The target is the Importin N-terminal domain of human Importin-13.

Target sequence: AQKWLMQAQVSPQAWHFSWQLLQPDKVPEIQYFGASALHIKISRYWSDIPTDQYESLKAQLFTQITR

Starting minibinder: SSLEEELEAKQERLTPMKYALGTMKILLRAFKLLNKHNAKDAGPKTGTPAWKAYAKLHKKAMAKLQKQLDAFAVEIAEYEAEVEAFEAEVEADN

The two are predicted to dock like this:
């Protein structure tokens, strides 16, 4: 179960899932987990991010921080 | 409801605020790191006029985000102080 959860966090679907966890309808603890997952992906797996998506991701992060 | 119930409700409001602040802190770290990767992998050459313009825009964005975060942290600290004062009043009234 933990191996499956760890694998889900590093998969391409984990990017989409992390953003879903950050939506306002999620409880704050879940949003915190989503932010942590995004940070891990950017920190350890940034090469999986297409370079033409960097500016869009920065804009989305900016929006989440300022909302 | 009793004063103790009101105190508990005030205390319960702090937990989601603190998680929200933590979320902002983590996202700010992610934003800074993503910009570092973007600059290295797809940005203008270091030291050029284009690089200097890019760095200036990022510095402005970082300043705005940090200001938002600091303002929220102050708001939480002020509310936390109000809850502590209320707690002292409840205990004095017992």
């Amino acid at each position: 179960a933990q191996k499956w959860l760890m694998q889900a966090q590093v998969s391409p679907q984990a990017w989409h899932f992390s953003w879903q966890l950050l939506q306002p309808d999620k409880v704050p603890e879940i949003q915190y987990f989503g932010a942590s997952a995004l940070h891990i992906k950017i920190s350890r797996y940034w090469s999986d991010i297409p370079t033409d998506q960097y500016e869009s991701l920065k804009a989305q992060l900016f929006t989440q921080i300022t909302r | 409801s009793s004063l103790e119930e009101e105190l508990e409700a005030k205390q319960e409001r702090l937990t989601p605020m603190k998680y929200a602040l933590g979320t902002m802190k983590i996202l700010l770290r992610a934003f800074k790191l993503l910009n570092k990767h973007n600059a290295k992998d797809a940005g203008p050459k270091t030291g050029t006029p284009a690089w200097k313009a890019y760095a200036k825009l990022h510095k402005k964005a970082m300043a705005k985000l940090q200001k938002q975060l600091d303002a929220f942290a102050v708001e939480i600290a002020e509310y936390e102080a109000e809850v502590e004062a209320f707690e002292a009043e409840v205990e004095a009234d017992n």

All structures and outcomes described here were computed, and none was measured experimentally.

## Design 1

The binder substitutions Y19→I, T23→K, M24→L and N38→L left the ranking about unchanged. I19 kept the tyrosine's contacts, while L24 and L38 added packing. K23 traded a hydrogen bond to the backbone of target Y32 for one to target Q31, but brought its positive charge near target R67. Gains and costs may have cancelled.

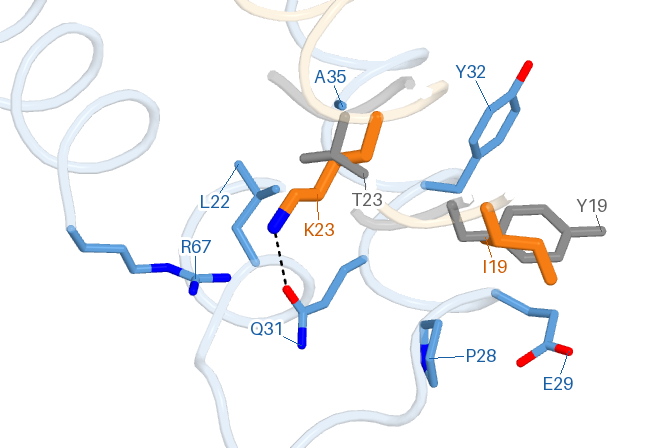
T23→K and Y19→I near target P28, Q31, Y32 and R67, with old side chains gray, new ones orange and target residues blue. These views use one predicted model apiece and draw its polar contacts as dashes; the text counts only contacts that most of the models share.

## Design 2

With I26→T, N38→L and D41→E, the design ranked worse than the parent sequence, still the starting binder. The smaller T26 kept target A35 but let go of target Y32 and H39. L38 and E41 both reached target W46, while hydrogen bonds to target E55 and K58 disappeared. No single substitution could be blamed.

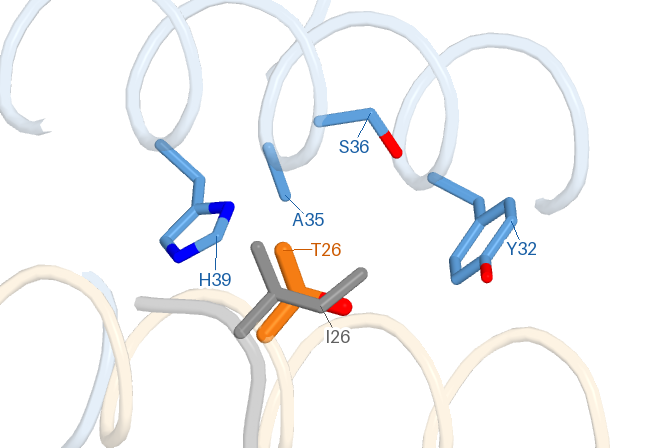
I26→T beside target Y32, A35 and H39.

## Design 3

Together, M24→F, I26→H and N35→T were predicted to be harmful. F24 rested on target I65, and H26 hydrogen-bonded to target Y32 and H39. However, the shorter T35 lost the hydrogen bond to target K58, and binder H37 released the backbone of target I42.

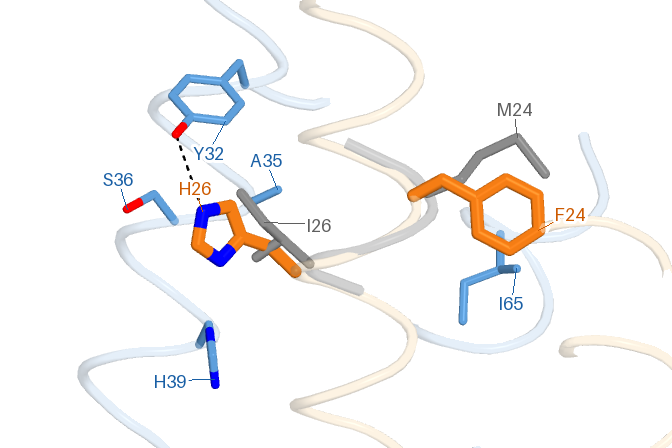
I26→H and M24→F with target Y32, H39 and I65.

## Design 4

The combination L28→W, R29→S, H37→Y and N38→I ranked far worse. Y37 lay against target I42 and W46 without histidine's backbone hydrogen bond, and I38 gave up the bond to target E55. S29 bonded to target H39, while W28, despite its bulk, only grazed target I65. Tyrosine may fit poorly at 37, but it was not tested alone.

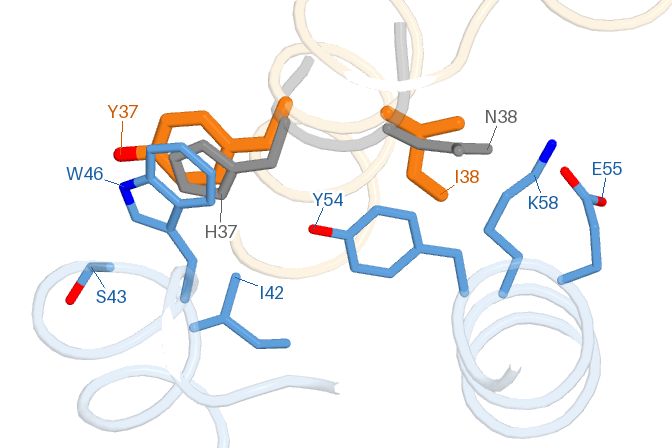
H37→Y and N38→I among target I42, W46, Y54, E55 and K58.

## Design 5

N35→Q, D41→E, Y54→E and L57→I ranked worse as a set. Q35 preserved a hydrogen bond to target K58, whereas binder position 54 lost its own and put a negative charge near target E55. E41 packed against target W46 and Y54 without bonding to the latter, and I57 made no lasting contact. Charge repulsion may have contributed in this pose.

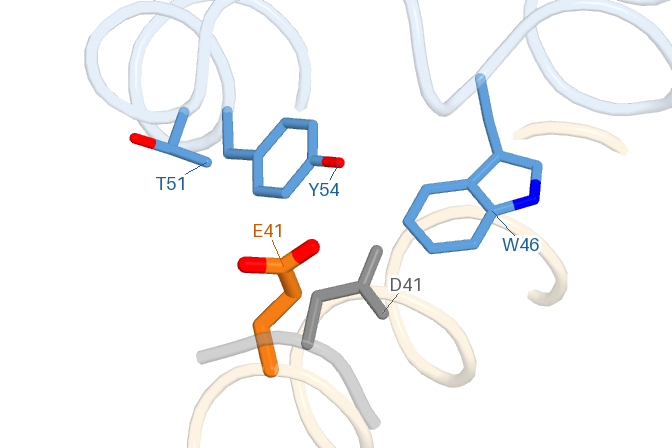
D41→E near target W46, T51 and Y54.

## Design 6

P16→S, I26→T and Y54→E ranked slightly better, and all three entered the parent sequence. S16 still touched target P28, T26 held target A35 and H39 but not Y32, and E54 lacked the tyrosine's bond to target K58. These contacts do not explain the gain. Removing a proline from the first helix may have eased its backbone, though that substitution was not isolated.

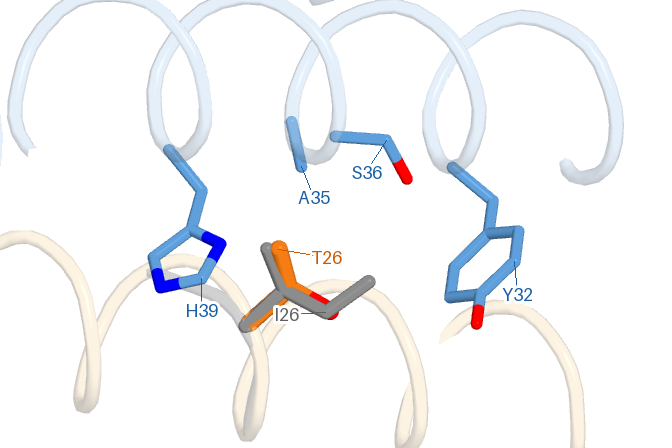
I26→T facing target Y32, A35, S36 and H39.

## Design 7

Against the new parent sequence, R29→K, L33→K, H37→N and E80→Q ranked far worse. N37 retained target W46 but lost target Y54 and the backbone bond to target I42. K33 placed a charged side chain against that same isoleucine, K29 leaned on target H39, and Q80 lay outside the interface. Greater polarity over a hydrophobic patch is a plausible cause.

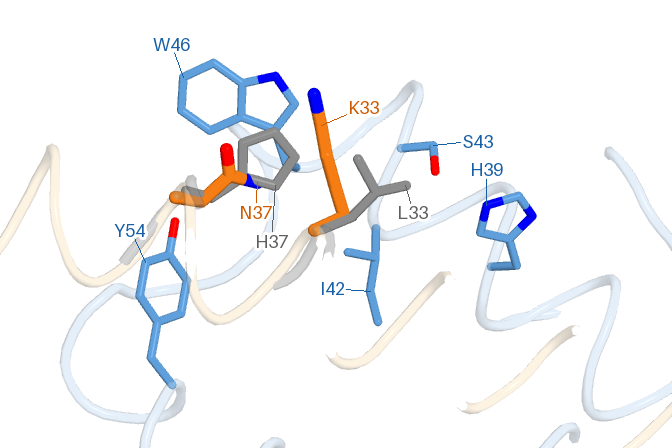
H37→N and L33→K with target I42, S43, W46 and Y54.

## Design 8

On its own, L27→Q was predicted to be harmful. The leucine had nestled among target L22, A35, Q64 and I65, whereas glutamine touched only target L61 and I65. This largely nonpolar site probably offers an amide little in return for shedding its water.

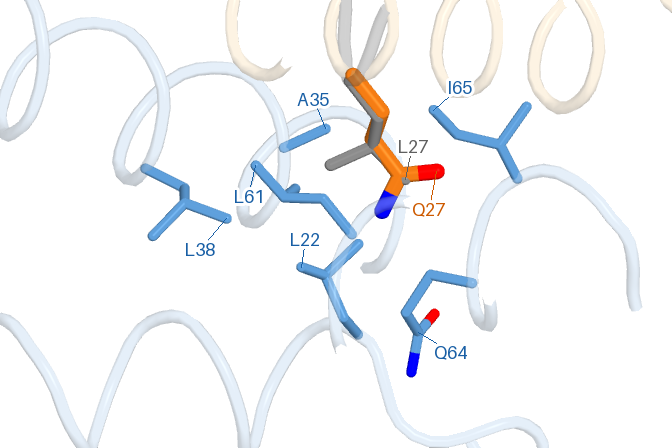
L27→Q amid target L22, A35, L61, Q64 and I65.

## Design 9

The single substitution H37→L was predicted to be harmless. Leucine still covered target W46 and Y54, although it could not bond to the backbone of target I42. That bond therefore appeared dispensable, and its loss alone is unlikely to explain the results with tyrosine or asparagine.

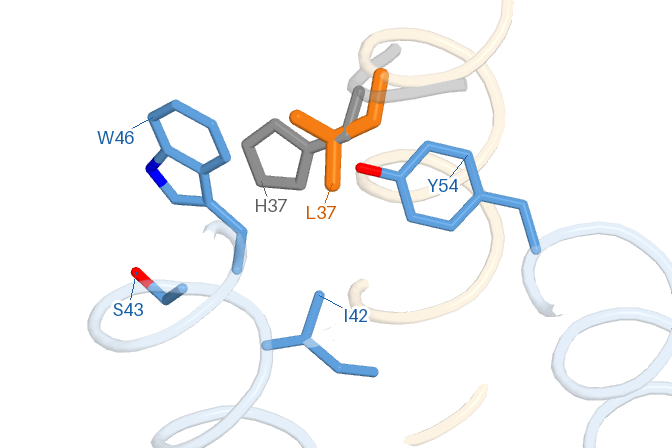
H37→L beside target I42, W46 and Y54.

## Design 10

Y19→I, T26→I, H37→L and N38→Y ranked about level with the parent sequence. I26 recovered target Y32, Y38 kept the bond to target E55 while adding packing, I19 preserved the tyrosine's contacts, and L37 stayed on target W46. Meanwhile binder L27 slipped off target Q64 and I65, perhaps offsetting the gains.

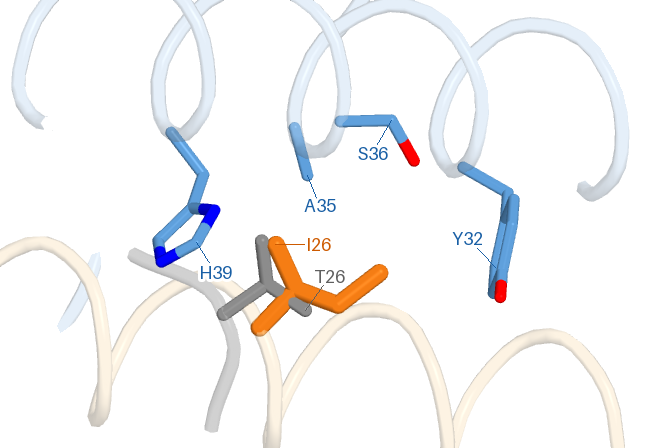
T26→I against target Y32, A35 and H39.

## Design 11

T26→W made no appreciable difference to the ranking. Tryptophan kept threonine's partners, target A35 and H39, spread onto target S36 and Y32, and hydrogen-bonded to the latter. The site had room for a large ring, but the extra contact earned nothing.

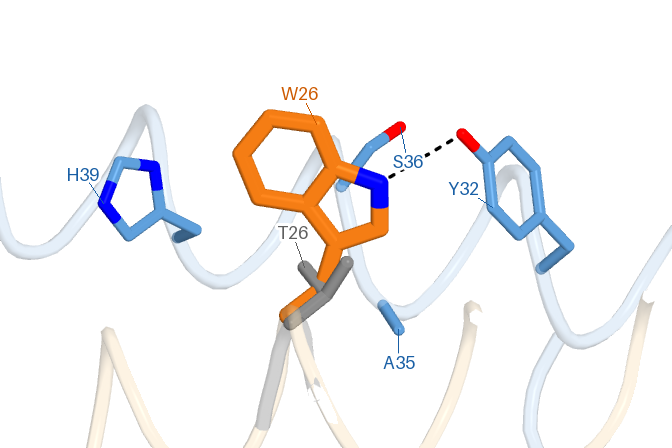
T26→W with target Y32, A35, S36 and H39.

## Design 12

L33→I, H37→L, D41→E and Y79→L were jointly predicted to be harmless. I33 added contact with target I42, and L37 again covered target W46 and Y54. E41 exchanged a hydrogen bond to target W46 for contact with target T51, while L79 stayed clear of the target. Aliphatic residues seemed acceptable at both 33 and 37.

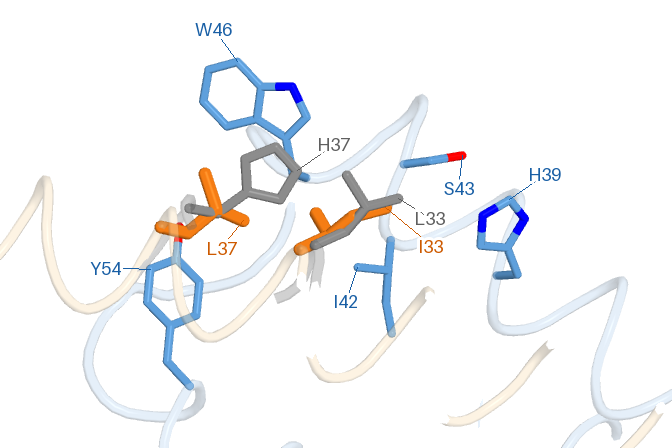
H37→L and L33→I near target I42, S43, W46 and Y54.

## Design 13

With D41→T, A61→V and Q68→N, the design ranked about the same. T41 packed against target W46 instead of bonding to it. On the second helix, V61 met target F62 as alanine had, and N68 lost touch with target T66. Neither lost interaction appeared essential.

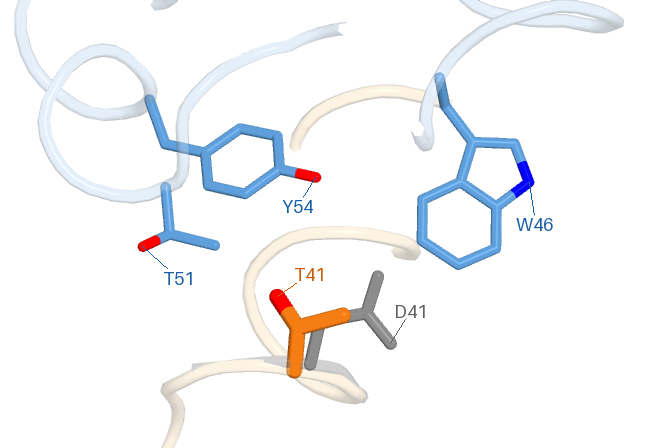
D41→T beside target W46, T51 and Y54.

## Design 14

L65→R ranked better and was carried into the parent sequence. Leucine, on the second helix, had lain against target F62 and I65. Arginine instead hydrogen-bonded to the backbone of target I65 and R67. Carbonyls at the end of a helix lack their usual partners, which probably explains why a long, positively charged donor suited this spot. The modelled domain ends here, so the full protein may differ.

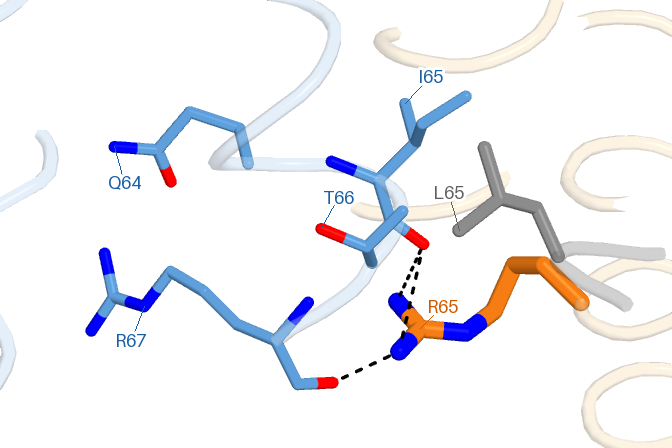
L65→R near target Q64, I65, T66 and R67, with the old binder laid onto the new pose.

## Design 15

Adding S16→R, T26→I and H58→L was predicted to be harmful. R16 stayed on target P28, and I26 extended onto target Y32 and S36. L58 kept target F62 but lost target K58, and binder L27 left target Q64. Broader packing at 26 again came without a better ranking, but the cause of the decline was unresolved.

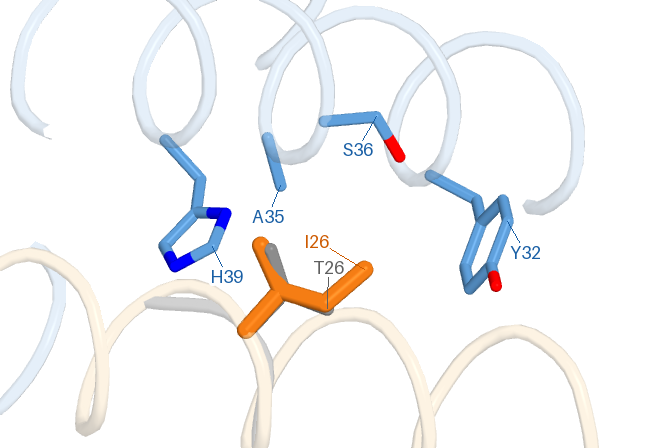
T26→I alongside target Y32, A35, S36 and H39.

## Design 16

R29→N, L33→V, N35→L and N38→L were predicted to be slightly helpful and were kept. L38 settled against target W46, Y54 and K58, which asparagine had only brushed. V33 retained target I42 and S43, N29 drew back from target H39, and L35 remained marginal. Leucine against aromatic rings is an appealing explanation, but N38→L had also appeared in neutral and harmful combinations.

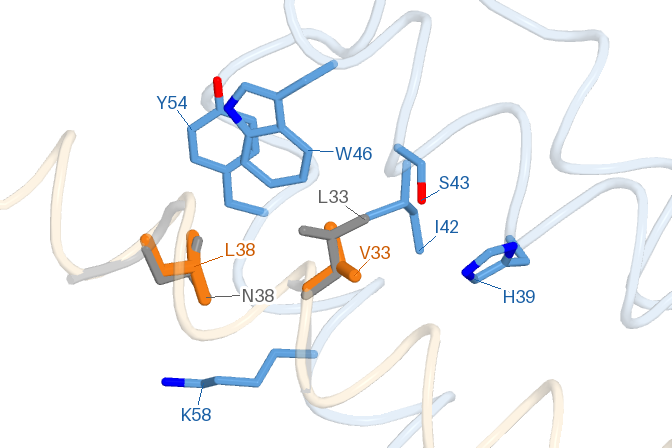
L33→V and N38→L with target I42, S43, W46, Y54 and K58.

## What the predictions favor

Design 16 was the best overall and ranked far better than the start, with a confidently predicted interface. It carried P16→S, I26→T, R29→N, L33→V, N35→L, N38→L, Y54→E and L65→R.

Final sequence: SSLEEELEAKQERLTSMKYALGTMKTLLNAFKVLLKHLAKDAGPKTGTPAWKAEAKLHKKAMAKRQKQLDAFAVEIAEYEAEVEAFEAEVEADN

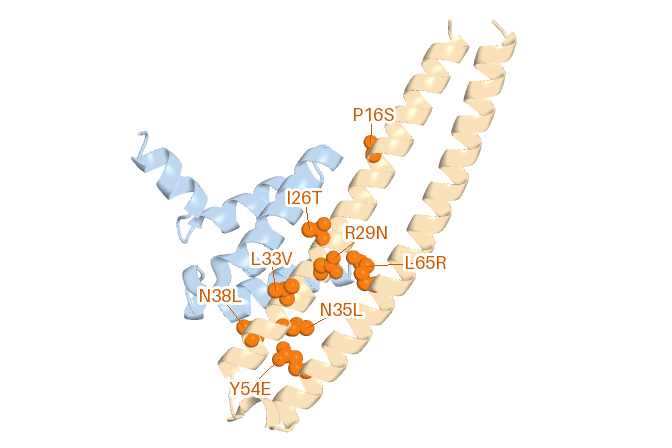
The final complex, with the target pale blue, the binder pale orange and side chains that differ from the start as orange spheres.

The predictions favor a largely hydrophobic face on the binder's first helix: Y19 on target P28 and Y32, L27 on target L22 and A35, F31 on target L61, F62 and I65, and V33, L34, H37 and L38 around target I42, W46 and Y54. From the second helix, L57, H58 and A61 cover target F62, and E54 forms a salt bridge with target K58.

Single substitutions give the firmest guidance, favoring nonpolar leucine at 27 and arginine at 65 to reach the target backbone. Position 37 accepts histidine or leucine, and threonine suffices at 26, where added bulk brought no benefit. The predictions argue against a polar amide at 27. Less certainly, because they came with other substitutions, lysine at 33 and asparagine or tyrosine at 37 are also disfavored.